The target was a nuclear transport factor 2 family protein from Planococcus.

Target sequence: MANVNSEKFFKEMNVAFVIGDLDFIEKHIADDVVWKMEGEETIEGKQQFLDYVGSMDSDHDVKVTIDHVRSDGLHATVTGKMTIDDKKGLVKSYSYQDIYEMDREEAGKIVSLTSTTQEES

Starting nanobody, numbered sequentially along the chain: ELQLVESGGGLVQAGGSLTVSCAASGRTSDIFFMAWSRQAPGKERELVAGILSSGSTYYADTVKGRFTISRDNAKNTLYLQMNSLKPEDTAMYYCAADDSAGYSGKLDFDYWGQGTQVTVSG

Structure prediction before any mutation:
């Protein structure tokens, strides 16, 4: 419990996004969470957040790496790379950065997520 | 080198139960995420259940309430208890693992076992 906002937690959250573990995500986001994604409309609210994650479910092969995780308990940054293979000969690679804001330093919930994704070509 | 060996597959009647096991050997201290995936003939592999080094578990909707993943850290062994089996659960079941912190390939794990066949007759 005291480690909910730890680097380990943010690695687990990263996994939850990739595999679509909506139960894990729901438990750790605030009711009024905001998700800001570069180039897309901002998502506001827990249900809209969960709906968006569920819509990303696909048959593509996804490989994700984490290059850097830093957390001071209240703010965290996760950066890394991902490769998405549509299994039809198209493979795309991306770098990503997720910046989390928590409502408190320990045993907190995510109130803001800011995501930046850059296609590498 | 991390090696994964599955066992415990077999033929079982619908409604029955079966436990499959996966023994991990070699470089086991770096394992972050272990999982069971399955592949039925003519279908894509699917992630069935996973367990993080923290003990947090994940289950596909198709198996929730029927399957239980667990890990015995002292024996480096991953288990999948399968209850209320259906013919649709017939597949080759693969043990899979990622040994890097934070790495997770939904279908593209770094390490795979050879698989163990589970056949549910009906």
């Amino acid at each position: 419990m005291a480690n909910v906002n730890s680097e380990k937690f943010f690695k687990e959250m990263n996994v939850a996004f990739v595999i679509g573990d909506l139960d894990f995500i729901e438990k750790h986001i605030a009711d009024d969470v905001v998700w800001k994604m570069e180039g897309e409309e901002t998502i506001e609210g827990k249900q809209q957040f969960l709906d968006y994650v569920g819509s990303m479910d696909s048959d593509h092969d996804v490989k994700v790496t984490i290059d850097h995780v830093r957390s001071d308990g209240l703010h965290a940054t996760v950066t890394g790379k991902m490769t998405i293979d549509d299994k039809k000969g198209l493979v795309k690679s991306y770098s990503y950065q997720d910046i989390y804001e928590m409502d408190r330093e320990e045993a907190g919930k995510i109130v803001s997520l800011t995501s930046t994704t850059q296609e590498e070509s | 080198e991390l090696q994964l060996v599955e066992s415990g597959g077999g033929l079982v009647q619908a409604g029955g139960s079966l436990t499959v096991s996966c023994a991990a050997s070699g470089r086991t201290s770096d394992i972050f995420f272990m999982a069971w995936s399955r592949q039925a003939p003519g279908k894509e592999r699917e992630l069935v259940a996973g367990i993080l080094s923290s003990g947090s578990t994940y289950y596909a909707d198709t198996v929730k309430g029927r399957f239980t993943i667990s890990r015995d850290n002292a024996k480096n062994t991953l288990y999948l208890q399968m209850n209320s089996l259906k013919p649709e659960d017939t597949a080759m079941y693969y043990c899979a693992a990622d040994d890097s912190a934070g790495y997770s390939g939904k279908l593209d794990f770094d390490y795979w076992g050879q698989g163990t066949q589970v056949t549910v007759s009906g």

All structures and effects on binding were computed rather than measured.

The first variant carried S104N in the binder's CDR3, where serine had grazed target Val18, Val62 and Val64. Relative to the starting design, predicted affinity was lowered. No reliable binding arrangement emerged, but the polar amide may have suited these valines poorly. The starting design remained the current lead.

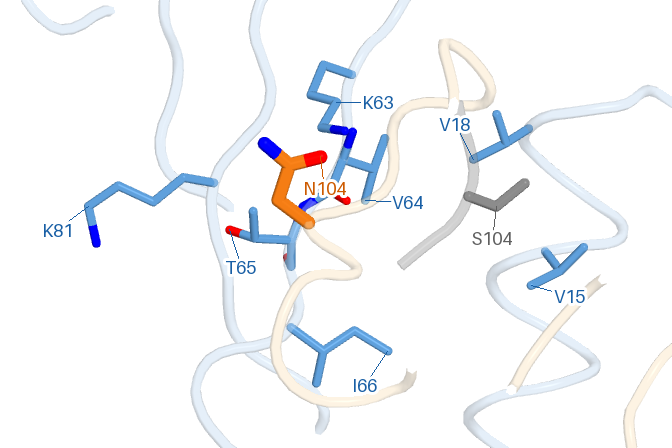
S104N overlaid on the earlier pose near target Val15, Val18 and Val64, with the old side chain gray, the new one orange and target residues blue. Here and below, any dashes link polar atoms that lie close in one sampled model; the discussion ignores those that don't recur across predictions.

Y103T and G105M changed CDR3, where Tyr103 had rested against target Val64 and Gly105 had brushed target Val62. Modelled binding was about the same, and neither substitution was kept. Thr103 made no lasting contact and Met105 only skimmed target Val64, suggesting that the tyrosine's packing was dispensable here.

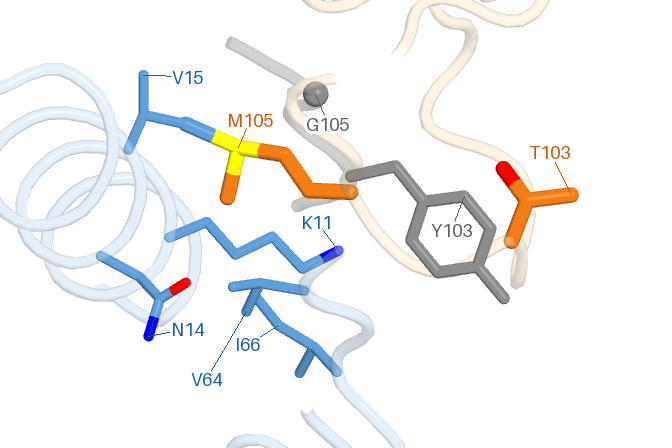
Y103T and G105M near target Val15, Val64 and Ile66, with the old binder overlaid on the new pose.

S56Q and Y58D altered CDR2, where Ser56 had lightly touched target Phe24 and Tyr58 had lain against target Ile19 and Asp21. According to the prediction, the pair made the binder worse at holding the target, and it was dropped. The complex was uncertain, although replacing a ring with a carboxylate could have cost packing and repelled target Asp21.

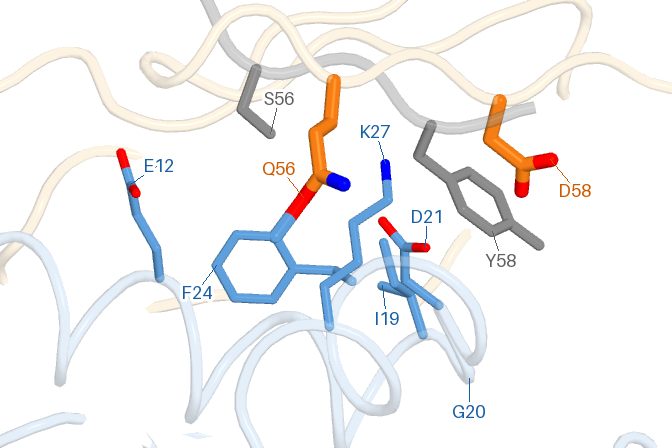
S56Q and Y58D near target Ile19, Asp21 and Phe24.

The next variant combined S54I and G102L. Ser54 in CDR2 had hydrogen-bonded to target Glu12, while Gly102 in CDR3 had no regular partner. Computed affinity went down, leaving the current lead unchanged. The binder could not be placed reliably, but isoleucine's lack of a hydroxyl for target Glu12 was one plausible cost.

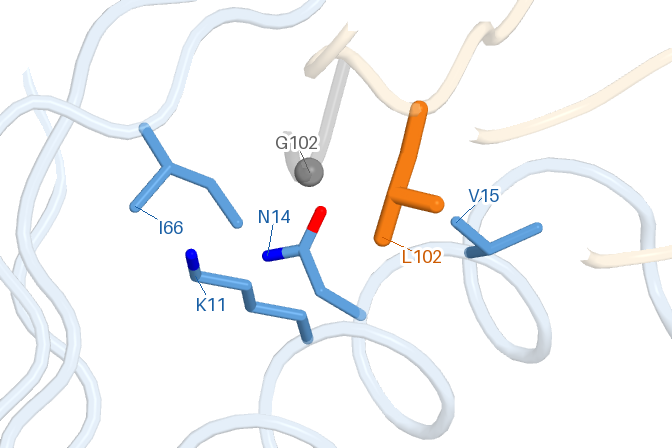
G102L overlaid on the earlier pose near target Lys11, Asn14, Val15 and Ile66.

F32W and Y58Q replaced two aromatic residues: Phe32 in CDR1, which had packed against target Lys11 and Val15, and Tyr58, which had covered target Ile19 and Asp21. Expected affinity was lowered, and both were discarded. No dependable structure resulted, so either crowding by tryptophan or loss of the tyrosine ring could have been responsible.

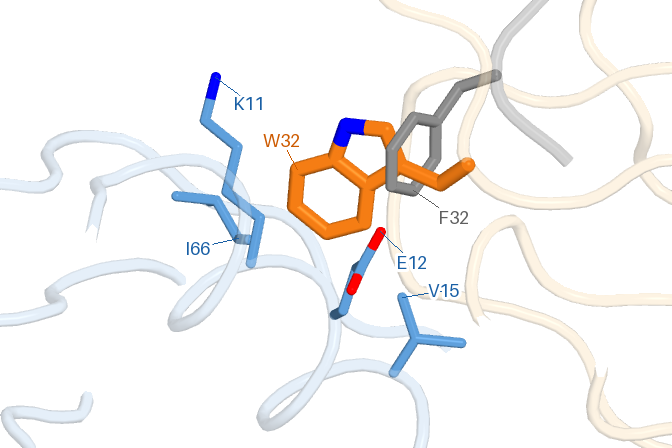
F32W beside target Lys11, Glu12, Val15 and Ile66.

L52F was paired with S100D. Leu52 in CDR2 had sat against target Glu12 and Val15, whereas Ser100 in CDR3 had no persistent contact. Predicted binding was stronger, and this variant became the current lead. Phe52 kept the same partners, and Asp100 formed a salt bridge with target Lys11. The charge pair or the larger nonpolar surface may have helped.

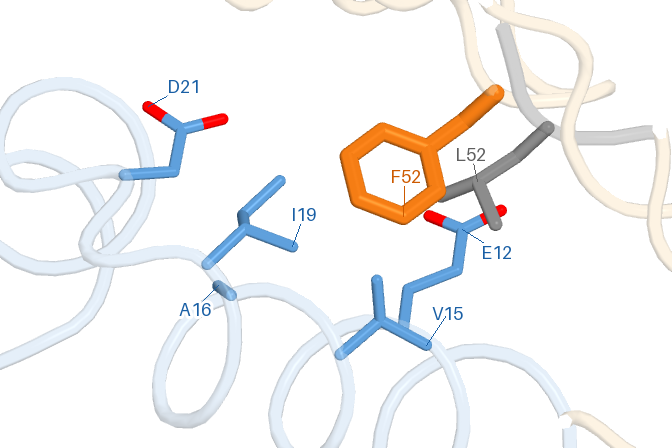
L52F beside target Glu12, Val15 and Ile19.

S53V replaced a CDR2 serine that had hydrogen-bonded to target Lys8. In the prediction, it made the binder no better or worse at holding the target, and serine was retained. Val53 packed against the same lysine, so nonpolar contact may have offset the lost bond.

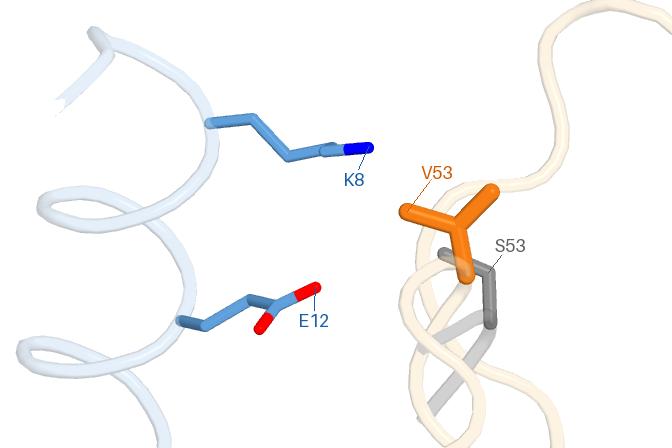
S53V beside target Lys8 and Glu12.

F33Y in CDR1 came with S104D. Phe33 had made marginal contact with target Ile19, as had Ser104 with target Val62, Lys63 and Val64. Modelled affinity went down, and the current lead stood. Tyr33 still grazed target Ile19, and Asp104 grazed target Lys63 and Val64. These small contact changes did not explain the loss.

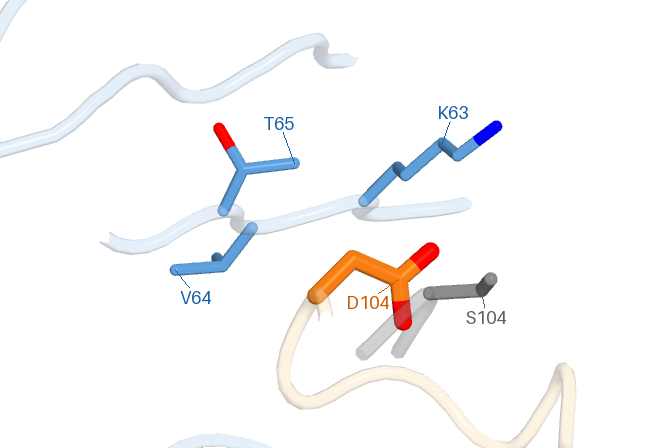
S104D beside target Lys63, Val64 and Thr65.

F52L, accompanied by A101G, restored leucine where phenylalanine had met target Glu12 and Val15; Ala101 in CDR3 had no stable partner. Computed binding was about the same, so the current lead kept Phe52 and Ala101. Leu52 retained both contacts and Gly101 brushed target Thr65. Among other shifts, the salt bridge to target Lys63 passed from binder Asp108 to Asp110. The result hinted that S100D had driven the earlier gain, though it did not isolate that substitution.

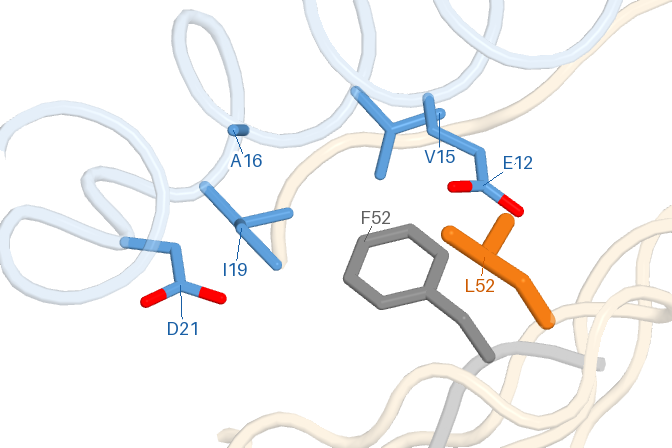
F52L beside target Glu12, Val15 and Ile19.

Y58R alone replaced the tyrosine lying against target Ile19 and Asp21. The binder was predicted to be far worse at holding the target, and the substitution was rejected. No trustworthy complex emerged. Arginine might have paired with target Asp21, but every replacement of Tyr58 had accompanied a loss, suggesting that ring packing mattered more than charge.

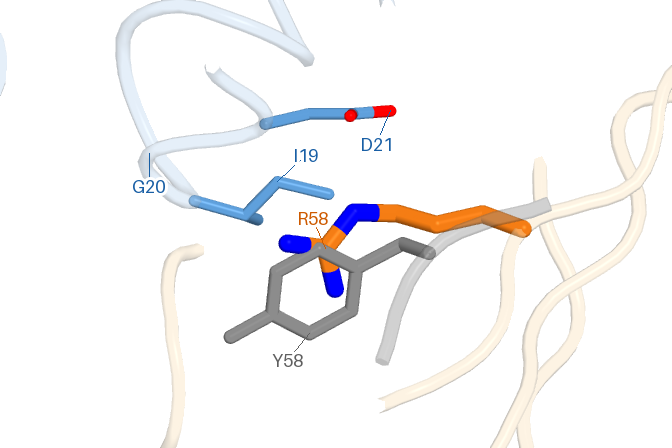
Y58R beside target Ile19, Gly20 and Asp21.

F52Y and S104Y introduced two tyrosines. Phe52 had packed against target Glu12 and Val15, while Ser104 had only skimmed target Val62, Lys63 and Val64. Expected affinity went up sharply, making this the current lead. Tyr52 kept its packing, extended it to target Asp21 and Phe24, and hydrogen-bonded to that aspartate. Tyr104 settled against target Val15, Val64 and Ile66, forming a backbone-to-backbone hydrogen bond with Val64. A new hydroxyl at position 52 and fuller coverage of a hydrophobic patch at 104 could each have contributed.

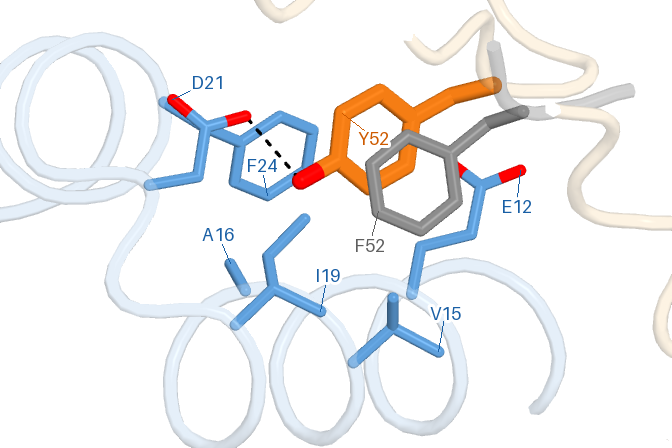
F52Y among target Glu12, Val15, Asp21 and Phe24.

F32L and F33Q changed CDR1, where Phe32 had contacted target Lys8, Lys11 and Val15, and Phe33 target Val15 and Ile19. Relative to the current lead, predicted affinity was lowered, and both phenylalanines stayed. Leu32 retained only target Val15, Gln33 had no consistent contact, and binder Tyr52 lost its packing against target Glu12 and Val15. The rings probably helped seat the binder on this helix.

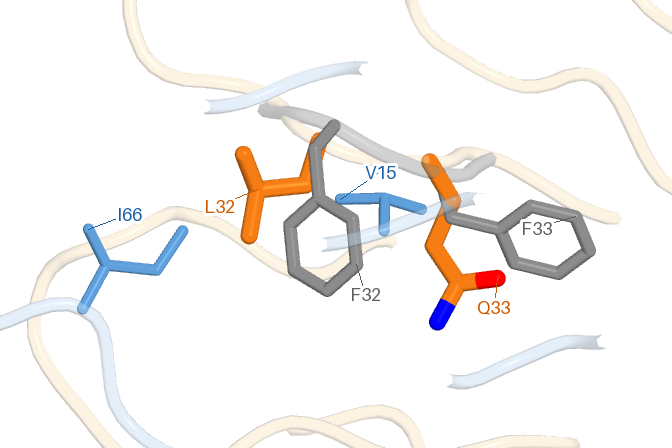
F32L and F33Q near target Val15 and Ile66, with the old binder overlaid on the new pose.

G105H added a side chain where the CDR3 glycine had lightly touched target Val18 and Val62. Modelled binding was stronger, and the substitution joined the current lead. His105 hydrogen-bonded to target Asp61 and packed against it and target Lys63, although binder Tyr104 lost its packing with target Val64. The polar ring apparently suited this charged stretch of strand, offering a bond that the earlier methionine had not made.

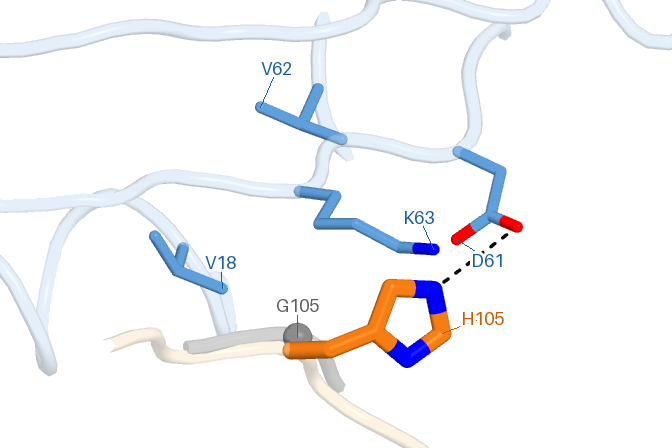
G105H beside target Val18, Asp61, Val62 and Lys63.

Y52W was combined with G102W. Tyr52 had contacted target Glu12, Val15, Asp21 and Phe24, hydrogen-bonding to the aspartate, while Gly102 by now shared a backbone hydrogen bond with target Ile66. According to the prediction, the pair made the binder far worse at holding the target, and it was set aside. The binder's placement was uncertain, and either tryptophan may have been too bulky.

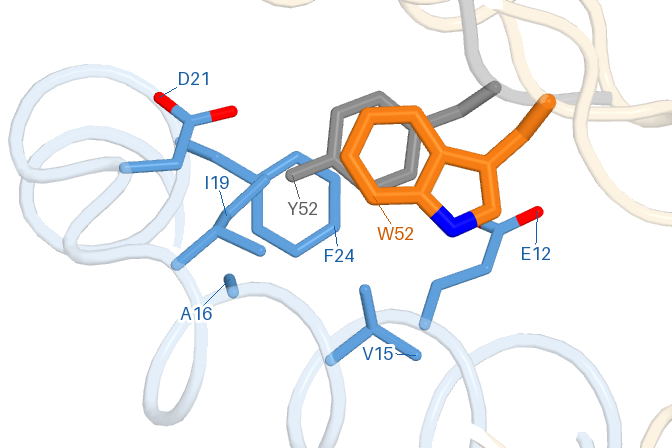
Y52W among target Glu12, Val15, Asp21 and Phe24.

F33H and Y104L followed. Phe33 had rested on target Val15 and Ile19, and Tyr104 on target Val15 and Ile66, with a backbone bond to target Val64. Computed affinity fell steeply, and neither was adopted. His33 had no lasting contact, while Leu104 met target Val15 and Val18 without the backbone bond. The binder shifted, and its Tyr52 lost the hydrogen bond to target Asp21, suggesting that one or both original rings had steadied the wider interface.

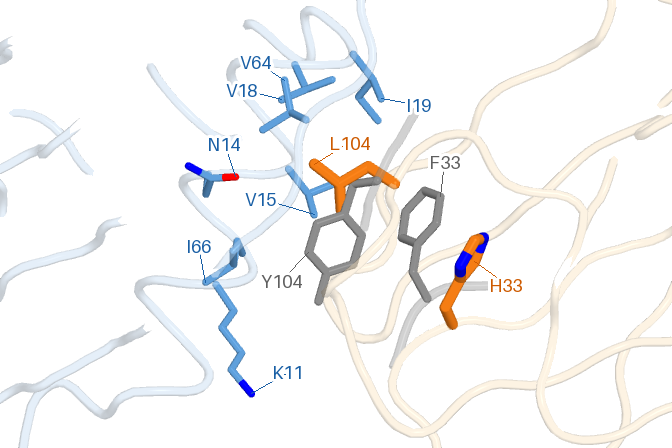
Y104L and F33H near target Val15, Val18, Ile19 and Ile66.

G102L and Y104R changed residues whose backbones had bonded to target Ile66 and Val64, respectively; Tyr104 had also packed against target Val15 and Ile66. Expected affinity was lowered, and the current lead was retained. Both backbone bonds survived and binder Asp100 regained a salt bridge with target Lys11, but Arg104 packed only against target Val15, and binder Phe33 lost target Ile19. Reduced hydrophobic contact was a likely cause.

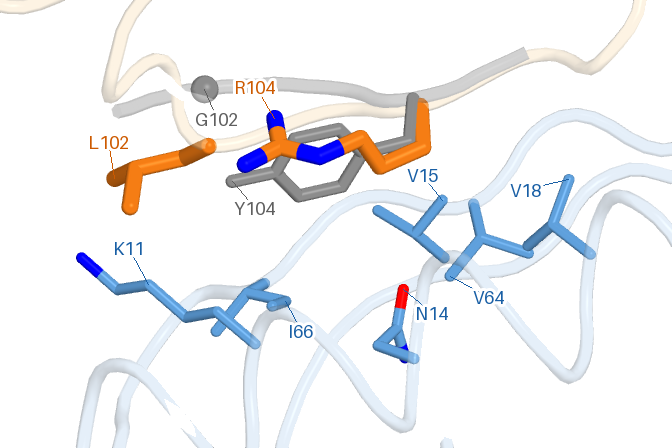
Y104R and G102L near target Val15, Val64 and Ile66.

The best design carried L52Y (by way of phenylalanine), S100D, S104Y and G105H. Its interface was modelled with confidence, and it was predicted to bind far more strongly than the starting nanobody.

Final sequence: ELQLVESGGGLVQAGGSLTVSCAASGRTSDIFFMAWSRQAPGKERELVAGIYSSGSTYYADTVKGRFTISRDNAKNTLYLQMNSLKPEDTAMYYCAADDDAGYYHKLDFDYWGQGTQVTVSG

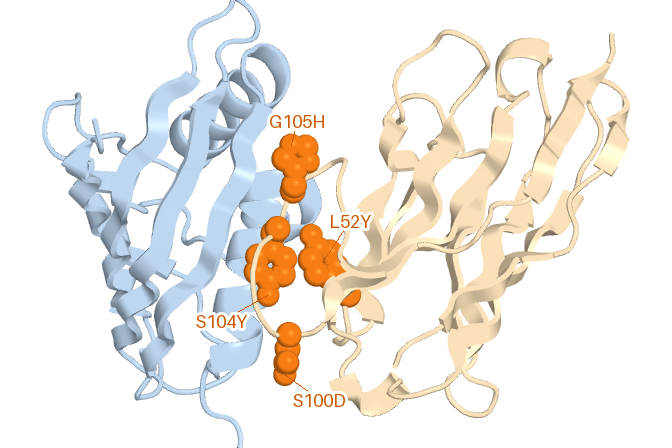
The final complex, with the target pale blue, the binder pale orange and side chains that differ from the start as orange spheres.

Overall, the predictions favored aromatic coverage of target Val15, Ile19, Phe24 and Ile66, supplied by binder Phe32, Phe33, Tyr52, Tyr58 and Tyr104. Around this core they favored matched polar partners: binder Tyr52 for target Asp21, binder Ser54 for target Glu12, binder His105 for target Asp61 and, less certainly, binder Asp100 for target Lys11. Backbone bonds from binder Gly102 and Tyr104 joined CDR3 to the target strand at Ile66 and Val64.

The predictions disfavored replacing binder Tyr58, putting asparagine, leucine or a charged residue at 104, exchanging the CDR1 phenylalanines, and introducing tryptophan at 52 or bulk at 102. Binder positions 53, 101 and 103 appeared more tolerant when tested. Because most substitutions came in pairs, the firmest preferences were those tested singly, notably tyrosine over arginine at 58 and histidine over glycine at 105.